# Designing a minibinder against a hemerythrin-like protein

The target is a hemerythrin-like domain-containing protein from Actinomycetes.

Target sequence: MPAVPDRLAAWGQQLVETHDRLRDELDRLLDELDETSALTPDLRSHCVAFCGAVGRHHTSEDGTAFPALAAQYPELQDTLDGLARDHHVVAGILQSIDAVLTGSDDLAQARSDIDGLAAILESHFRWEERAIVAALDGLAEPGLTAERLFGREV

Starting binder sequence: SEERKRKALEELEEAKKELRREIREAPDDYAAYAKAVKLYLAVYKLVLMVKNGDKNAINDPEFKEAHEEAKGDEPFLEIRRKVYEALEKWVKQ

Folding the sequences together gives this model.
């Protein structure tokens, strides 16, 4: 039996909501970085948590959302490959931020690295939303959740 | 030498700032976005090399490749000039 799309899930809308939560958290993190004179333990913890959330989001997309889309819409494969390449770029930036947060007290470097992450994510989220929101709304695979697709908690 | 290192780092950080702007403001052209990102990451690597005293920064193949791919694109020509000029001054001493 072919699966019927779960229109109550509205997976495209849930991608946008996931991105909006990340956008809001990034804005708060940037505000904290602008309001501080030092890379305090609380600020480090916030940076680490945000980078973890970004990493989980992309890992879930690479592991679940993109394969599900490719299975149902093979014509999207090239687009999904490009989006996944963006995720590799972001992963490299996340590693660089981790090195600064664990190896130094360099607030200016941390701020500069978060700025680089922000610029890339803002553009990546726009491209991804344009490319896959409609396709996500048509996903018919059963048993999907926002956590599995996008790394979204609760 | 230390003054030239400091000046080189200042120019590289300014280049990163300009490239972050290009990334955010890329037109509806994925290729333009990708070029800006690649160049940003290459300059980021140059900052680390200069901080570690690695004078091979001026010959870094990743920056050369990223810049060759962006060759002819107006916003990147000036960035290339400033980066190489600053690195040459630092390396010469």
């Amino acid at each position: 039996m072919p699966a019927v799309p779960d229109r109550l899930a509205a997976w495209g809308q849930q991608l946008v909501e996931t991105h909006d939560r990340l956008r809001d958290e990034l804005d708060r993190l940037l505000d904290e970085l602008d309001e501080t004179s030092a890379l305090t333990p609380d600020l480090r913890s916030h940076c680490v948590a945000f980078c973890g959330a970004v990493g989980r989001h992309h890992t879930s997309e690479d592991g679940t959302a993109f394969p599900a889309l490719a299975a149902q819409y093979p014509e999207l494969q090239d687009t999904l490959d490009g989006l996944a390449r963006d995720h590799h770029v972001v992963a490299g930036i996340l590693q660089s931020i981790d090195a600064v947060l664990t190896g130094s007290d360099d607030l200016a470097q941390a701020r500069s690295d978060i700025d680089g992450l922000a610029a890339i994510l803002e553009s990546h989220f726009r491209w991804e939303e344009r490319a896959i929101v409609a396709a996500l709304d048509g996903l018919a695979e059963p048993g999907l959740t926002a956590e599995r697709l996008f790394g979204r908690e609760v | 030498s230390e003054e030239r290192k400091r000046k080189a780092l200042e120019e590289l950080e300014e280049a990163k700032k300009e490239l972050r702007r290009e990334i955010r403001e890329a037109p509806d052209d994925y290729a333009a976005y990708a070029k800006a990102v690649k160049l940003y990451l290459a300059v980021y690597k140059l900052v680390l090399m200069v901080k570690n005293g690695d004078k091979n920064a001026i010959n870094d193949p990743e920056f050369k490749e990223a810049h060759e791919e962006a060759k002819g694109d107006e916003p990147f020509l000036e960035i290339r000039r400033k980066v190489y000029e600053a690195l040459e001054k630092w390396v010469k001493q």

All structures and binding outcomes here are computed predictions, and none comes from an assay.

## Design 1: asparagine in place of Val37

With asparagine in place of the binder's Val37, binding is predicted to be much weaker than in the starting design. Valine, on the second helix, rests against the target's Ile120. Asparagine turns to the target's Asp86 and Val89 instead, hydrogen bonding to the aspartate. The new bond apparently cannot repay the cost of putting a polar amide among hydrophobic side chains. The starting sequence remains our working design.

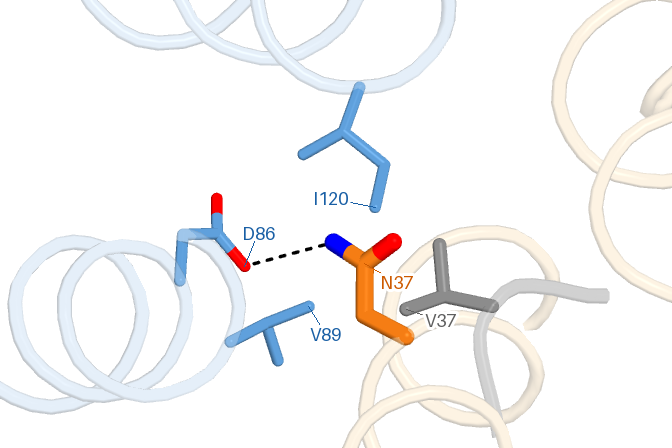
Asparagine in place of Val37 near the target's Asp86, Val89 and Ile120, with the old side chain gray, the new one orange and target residues blue. The close-ups each come from a single predicted structure, whose polar contacts are dashed; the text follows the consensus of the predictions, so the two can differ.

## Design 2: glutamine in place of Val37

Glutamine in place of Val37 is also a large predicted step back from the working design. It too leaves the target's Ile120 for Asp86 and Val89, and the binder's Ile23 loses its backbone hydrogen bond to the target's Ser123. Since amides of both lengths fare badly, polarity is a likelier cause than reach. We keep valine.

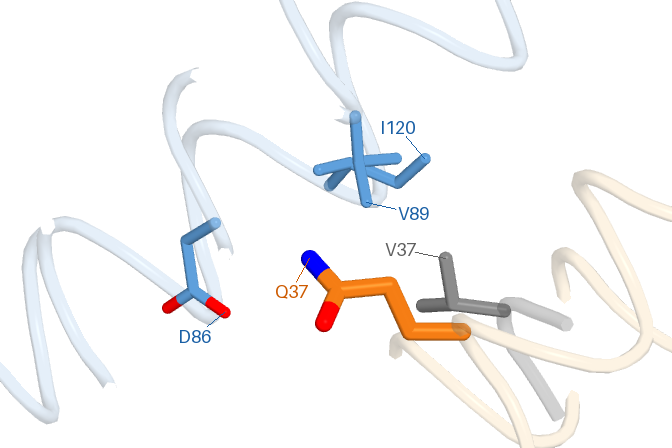
Glutamine in place of Val37, with the target's Asp86, Val89 and Ile120.

## Design 3: tryptophan in place of Arg24

Tryptophan in place of Arg24: predicted binding deteriorates sharply. This first-helix arginine lies against the target's Ala119, forms a salt bridge with Glu122 and has a backbone hydrogen bond with Arg126. Tryptophan retains that bond and covers the target's Ala118, Ala119 and Glu122, but cannot form the salt bridge. The lost charge or the bulky, rigid ring could be responsible, and this design alone cannot separate them. Arginine stays.

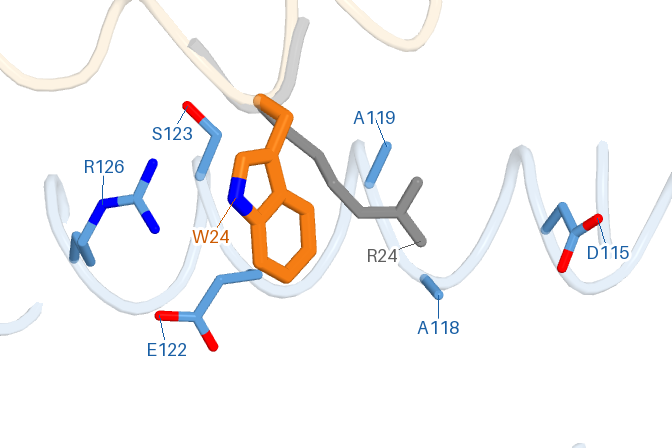
Tryptophan in place of Arg24, with the target's Asp115, Ala118, Ala119, Glu122, Ser123 and Arg126.

## Design 4: threonine in place of Ile23

Threonine in place of Ile23 probably impairs binding severely. Isoleucine, on the first helix, fits against the target's Ala119 and Ile120 and makes the backbone bond to Ser123. The mutant cannot be placed on the target with confidence, so we have no new contacts to interpret. Plausibly, the smaller, more polar threonine cannot fill this hydrophobic spot. We discard it.

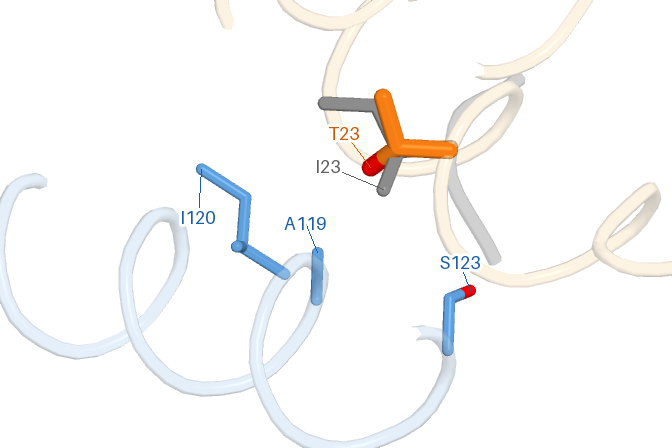
Threonine in place of Ile23, laid onto the earlier design's pose, with the target's Ala119, Ile120 and Ser123.

## Design 5: asparagine in place of Lys16

Next comes asparagine in place of Lys16, and predicted affinity is roughly maintained. Lysine reaches from the first helix to hydrogen bond with the target's Ser112, whereas the shorter asparagine makes no lasting contact. Elsewhere, the binder's Arg24 gains a salt bridge with the target's Asp115, and the binder's Arg20 slips off the target's Ala119. The bond to Ser112 seems dispensable here, but with nothing gained we keep lysine.

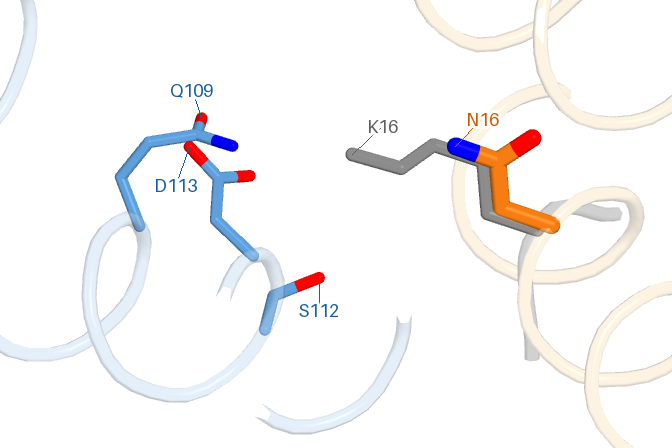
Asparagine in place of Lys16, with the target's Gln109, Ser112 and Asp113.

## Design 6: threonine in place of Pro27

If threonine is put in place of Pro27, the binder is predicted to bind better. Proline, in the loop between the first two helices, only grazes the target's Trp127. Threonine makes a backbone hydrogen bond with the target's Arg130. Proline's ring restricts the backbone, so replacing it may let the loop settle closer to the target. Thr27 joins the working design.

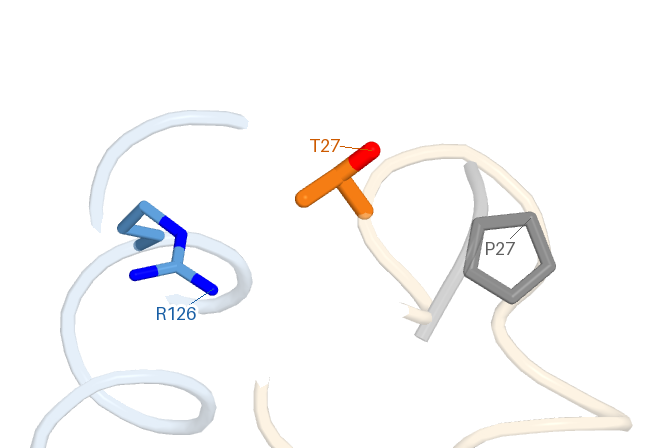
Threonine in place of Pro27, with the target's Arg126.

## Design 7: arginine in place of Tyr30

Arginine in place of Tyr30 brings no clear predicted change from the working design. Tyrosine, early in the second helix, hydrogen bonds to the target's Asp86 and leans on Trp127. Arginine preserves the Trp127 contact, forms a salt bridge with Asp86 and bonds to the backbone of the target's Gly82. These contacts look attractive, yet here they seem only to match what tyrosine offers. The mutation is not carried forward.

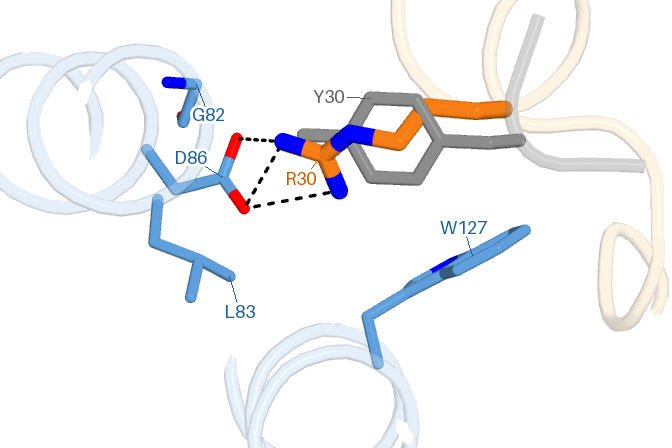
Arginine in place of Tyr30, with the target's Gly82, Leu83, Asp86 and Trp127.

## Design 8: glutamine in place of Lys16

Glutamine in place of Lys16: modelled binding weakens. Glutamine only brushes the target's Ser112, and the binder's Glu13, which bonds to that serine in the working design, lets go as well. Recall that asparagine gave up lysine's bond and charge without penalty, so those losses alone are a poor explanation. The disturbance of Glu13 may matter, although the two mutations were made in different working designs. Lysine stays.

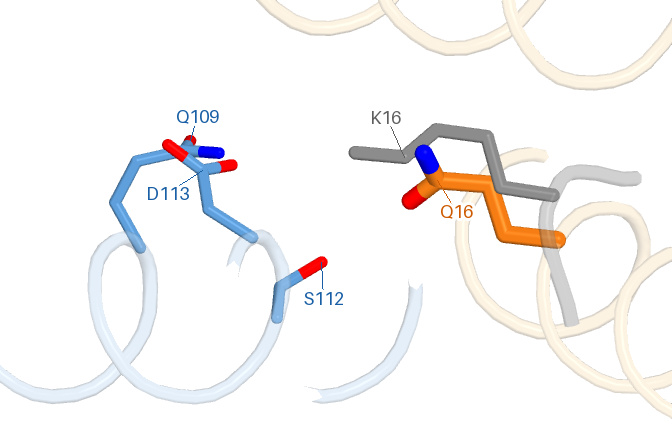
Glutamine in place of Lys16, with the target's Gln109, Ser112 and Asp113.

## Design 9: threonine in place of Glu13

Threonine in place of Glu13 is expected to impair binding greatly. Glutamate, on the first helix, hydrogen bonds to the target's Ser112, while threonine makes no persistent contact. That loss may contribute, but seems small for so large an effect. Threonine also branches close to the backbone, which suits helices poorly and could add to the cost. We retain glutamate.

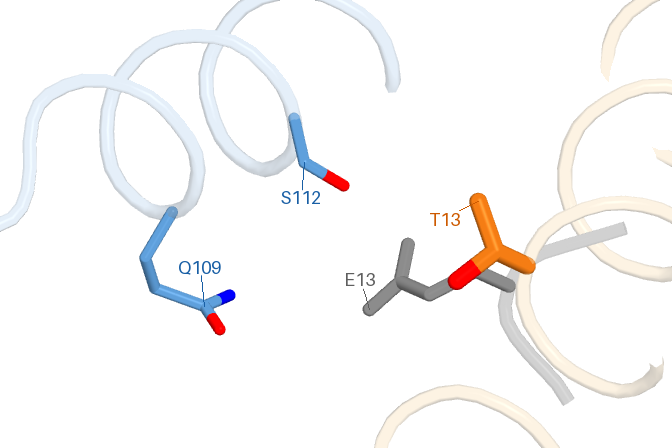
Threonine in place of Glu13, with the target's Gln109 and Ser112.

## Design 10: arginine in place of Tyr44

We now take arginine in place of Tyr44, and predicted affinity improves. Tyrosine, on the second helix, lies against the target's Ser96 and Asp113 and hydrogen bonds to the aspartate. Arginine forms a salt bridge with Asp113, and the binder's Lys51 gains one with the target's Asp106.

There are losses too. The binder's Glu13 no longer bonds to the target's Ser112, and the binder's Val37 and Leu41 part from the target's Val89. Better charge pairing with this acidic region probably outweighs them. Arg44 is carried forward alongside Thr27.

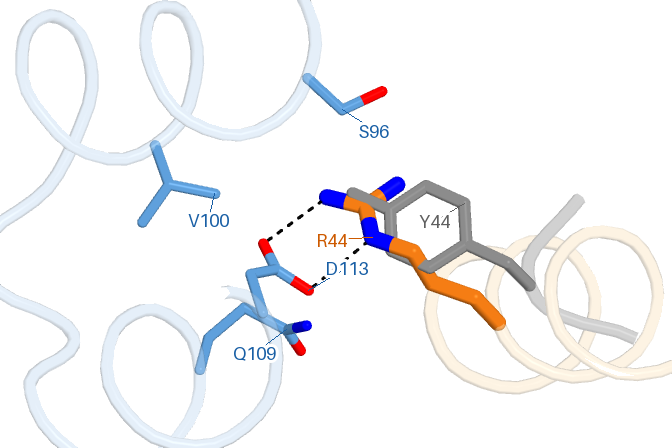
Arginine in place of Tyr44, with the target's Ser96, Val100, Gln109 and Asp113.

## Design 11: asparagine in place of Glu13

With asparagine in place of Glu13, the binder should bind about equally well, according to the prediction. Glutamate now has only a glancing contact with the target's Ser112, and asparagine has no stable one. Further away, the binder's Tyr33 gains a hydrogen bond to the target's Asp86. The contrast with threonine may arise because glutamate now has less to lose, but both the replacement and the working design differ. We keep Glu13.

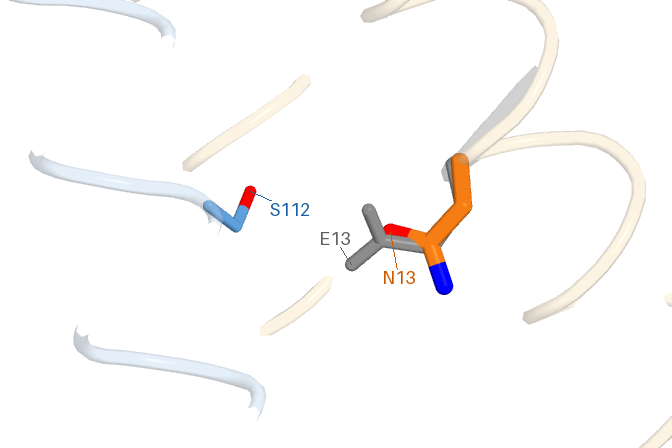
Asparagine in place of Glu13, with the target's Ser112.

## Design 12: arginine in place of Tyr30

Arginine in place of Tyr30, this time with Arg44 present, is a predicted improvement on the working design. Tyrosine here bonds to the target's Asp86 and Gly82 backbone and rests on Trp127. Arginine gives up Gly82, stays on Trp127 and forms a salt bridge with Asp86. The binder's Thr27 also trades its bond with the target's Arg130 for hydrogen bonds to Ser123 and Arg126 and contact with Trp127.

Notice that the same salt bridge brought no gain in design 7. The rearranged loop may be the difference, and the broader lesson is that a mutation's value can depend on the rest of the binder. Arg30 joins the working design.

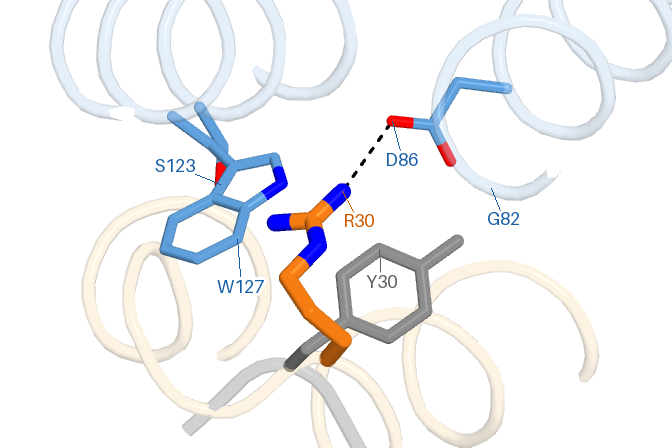
Arginine in place of Tyr30, with the target's Gly82, Asp86, Ser123 and Trp127.

## Design 13: leucine in place of Arg24

Leucine in place of Arg24: predicted binding holds about steady. Arginine now touches the target's Ala119 and keeps its backbone bond with Arg126, but no longer pairs with Glu122. Leucine lies against Ala119 and Glu122 without that bond, and the binder's Thr27 returns to the target's Arg130. Charge seems unnecessary here at this stage, which hints that bulk contributed to tryptophan's poor showing. Arginine remains.

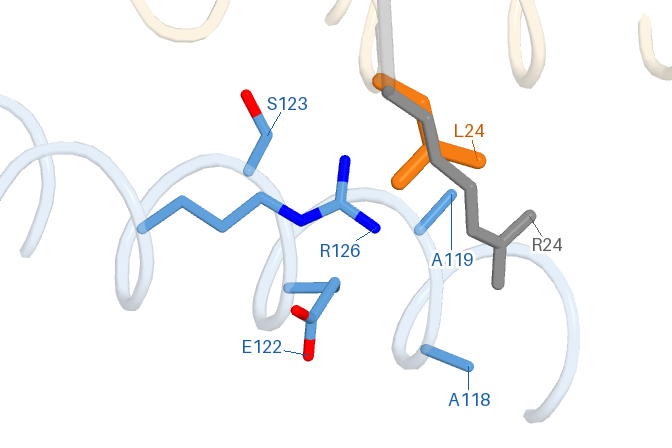
Leucine in place of Arg24, with the target's Ala118, Ala119, Glu122, Ser123 and Arg126.

## Design 14: arginine in place of Lys16

Arginine in place of Lys16 probably makes little difference to binding. It preserves the hydrogen bond to the target's Ser112 and adds a salt bridge with Asp113. That aspartate already pairs with the binder's Arg44, so another positive partner may have little to offer. We stay with lysine.

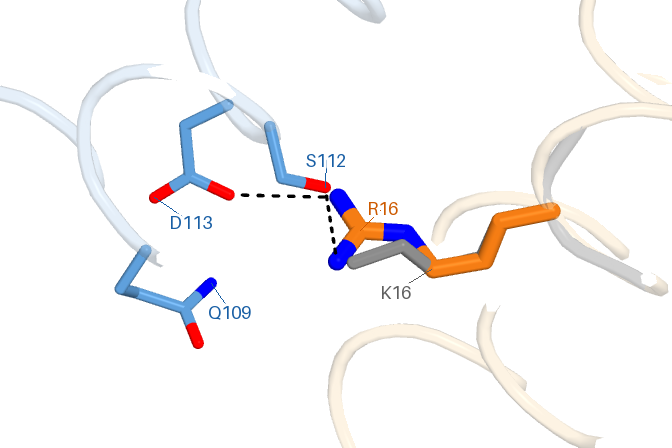
Arginine in place of Lys16, with the target's Gln109, Ser112 and Asp113.

## Design 15: lysine in place of Arg24

Next is lysine in place of Arg24, which leaves computed affinity about where it was. Lysine keeps the contact with the target's Ala119 but lacks the backbone bond to Arg126, and the binder's Thr27 releases the target's Ser123, Arg126 and Trp127. As with leucine, those losses cost little, so the Thr27 contacts are unlikely to explain design 12 by themselves. The working design is unchanged.

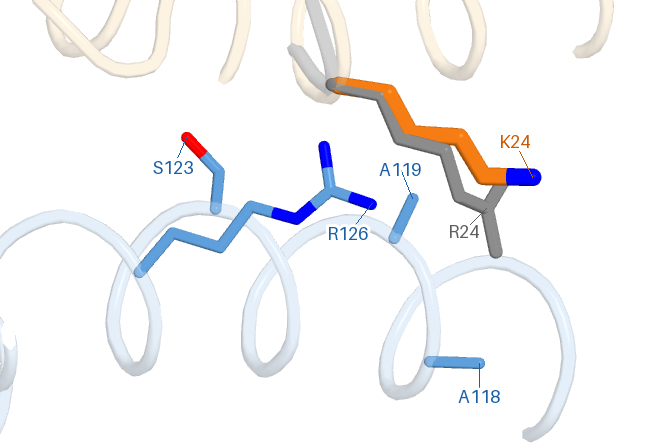
Lysine in place of Arg24, with the target's Ala118, Ala119, Ser123 and Arg126.

## Design 16: histidine in place of Tyr33

If histidine stands in place of Tyr33, predicted binding is much the same. Tyrosine, on the second helix, bonds to the backbone of the target's Ile120 and lies against Ser123. Histidine hydrogen bonds to Ser123 instead, while the binder's Thr27 loses its bond to the target's Arg126. Either polar ring appears able to find a partner here. We keep tyrosine.

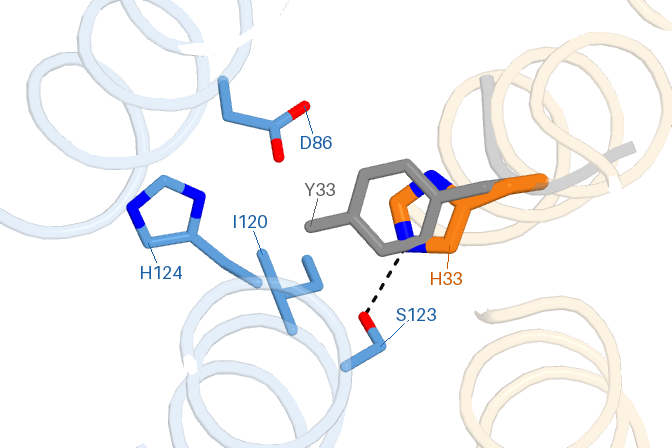
Histidine in place of Tyr33, with the target's Asp86, Ile120, Ser123 and His124.

## Design 17: leucine in place of Glu11

Leucine in place of Glu11 gives essentially no predicted change from the working design. Neither side chain at this first-helix position stays in contact with the target, which probably explains why so different a residue is tolerated. The mutation is not adopted.

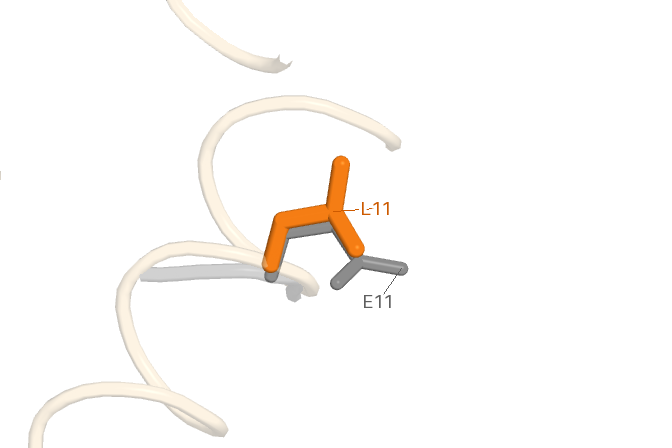
Leucine in place of Glu11, with no target residue close enough to be drawn.

## The final design

The best overall is design 12, which carries Thr27, Arg30 and Arg44. It is predicted to bind far better than the starting design, with a confidently modelled interface.

Final binder sequence: SEERKRKALEELEEAKKELRREIREATDDRAAYAKAVKLYLAVRKLVLMVKNGDKNAINDPEFKEAHEEAKGDEPFLEIRRKVYEALEKWVKQ

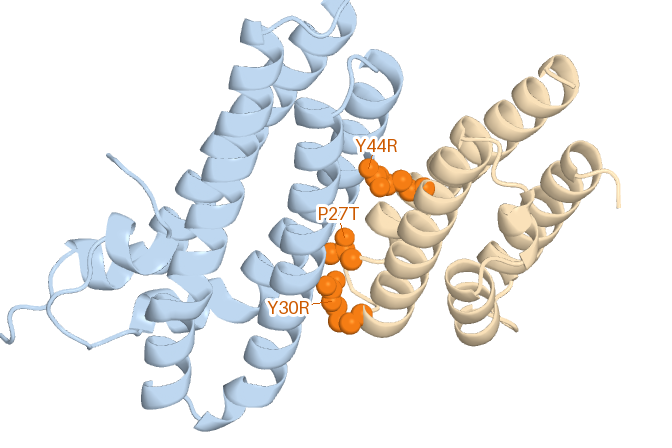
The whole final complex, with the target pale blue, the binder pale orange and the side chains that differ from the start shown as orange spheres.

## What this target wants from a binder

The predictions favor a hydrophobic center, with the binder's Ile23 and Val37 against the target's Ile120 and the binder's Leu41 against the target's Ile93. The binder's Arg20 and Tyr40 cover the target's Gly116, although these positions and Leu41 were never varied.

Around that center, they favor positive side chains facing the target's aspartates: Arg44 toward Asp113 and, once that is present, Arg30 toward Asp86. The binder's Lys51 also pairs with the target's Asp106, and the binder's Asp28 with the target's Arg130, though neither was tested. In the binder's loop, threonine is preferred to proline at position 27.

Other binder positions allow some choice: tyrosine or histidine at 33, and arginine, lysine or leucine at 24. The predictions argue against polar replacements at 23 and 37, tryptophan at 24, threonine at 13 and glutamine at 16. An added hydrogen bond or salt bridge does not guarantee better predicted binding, so judge each mutation in the design that will carry it.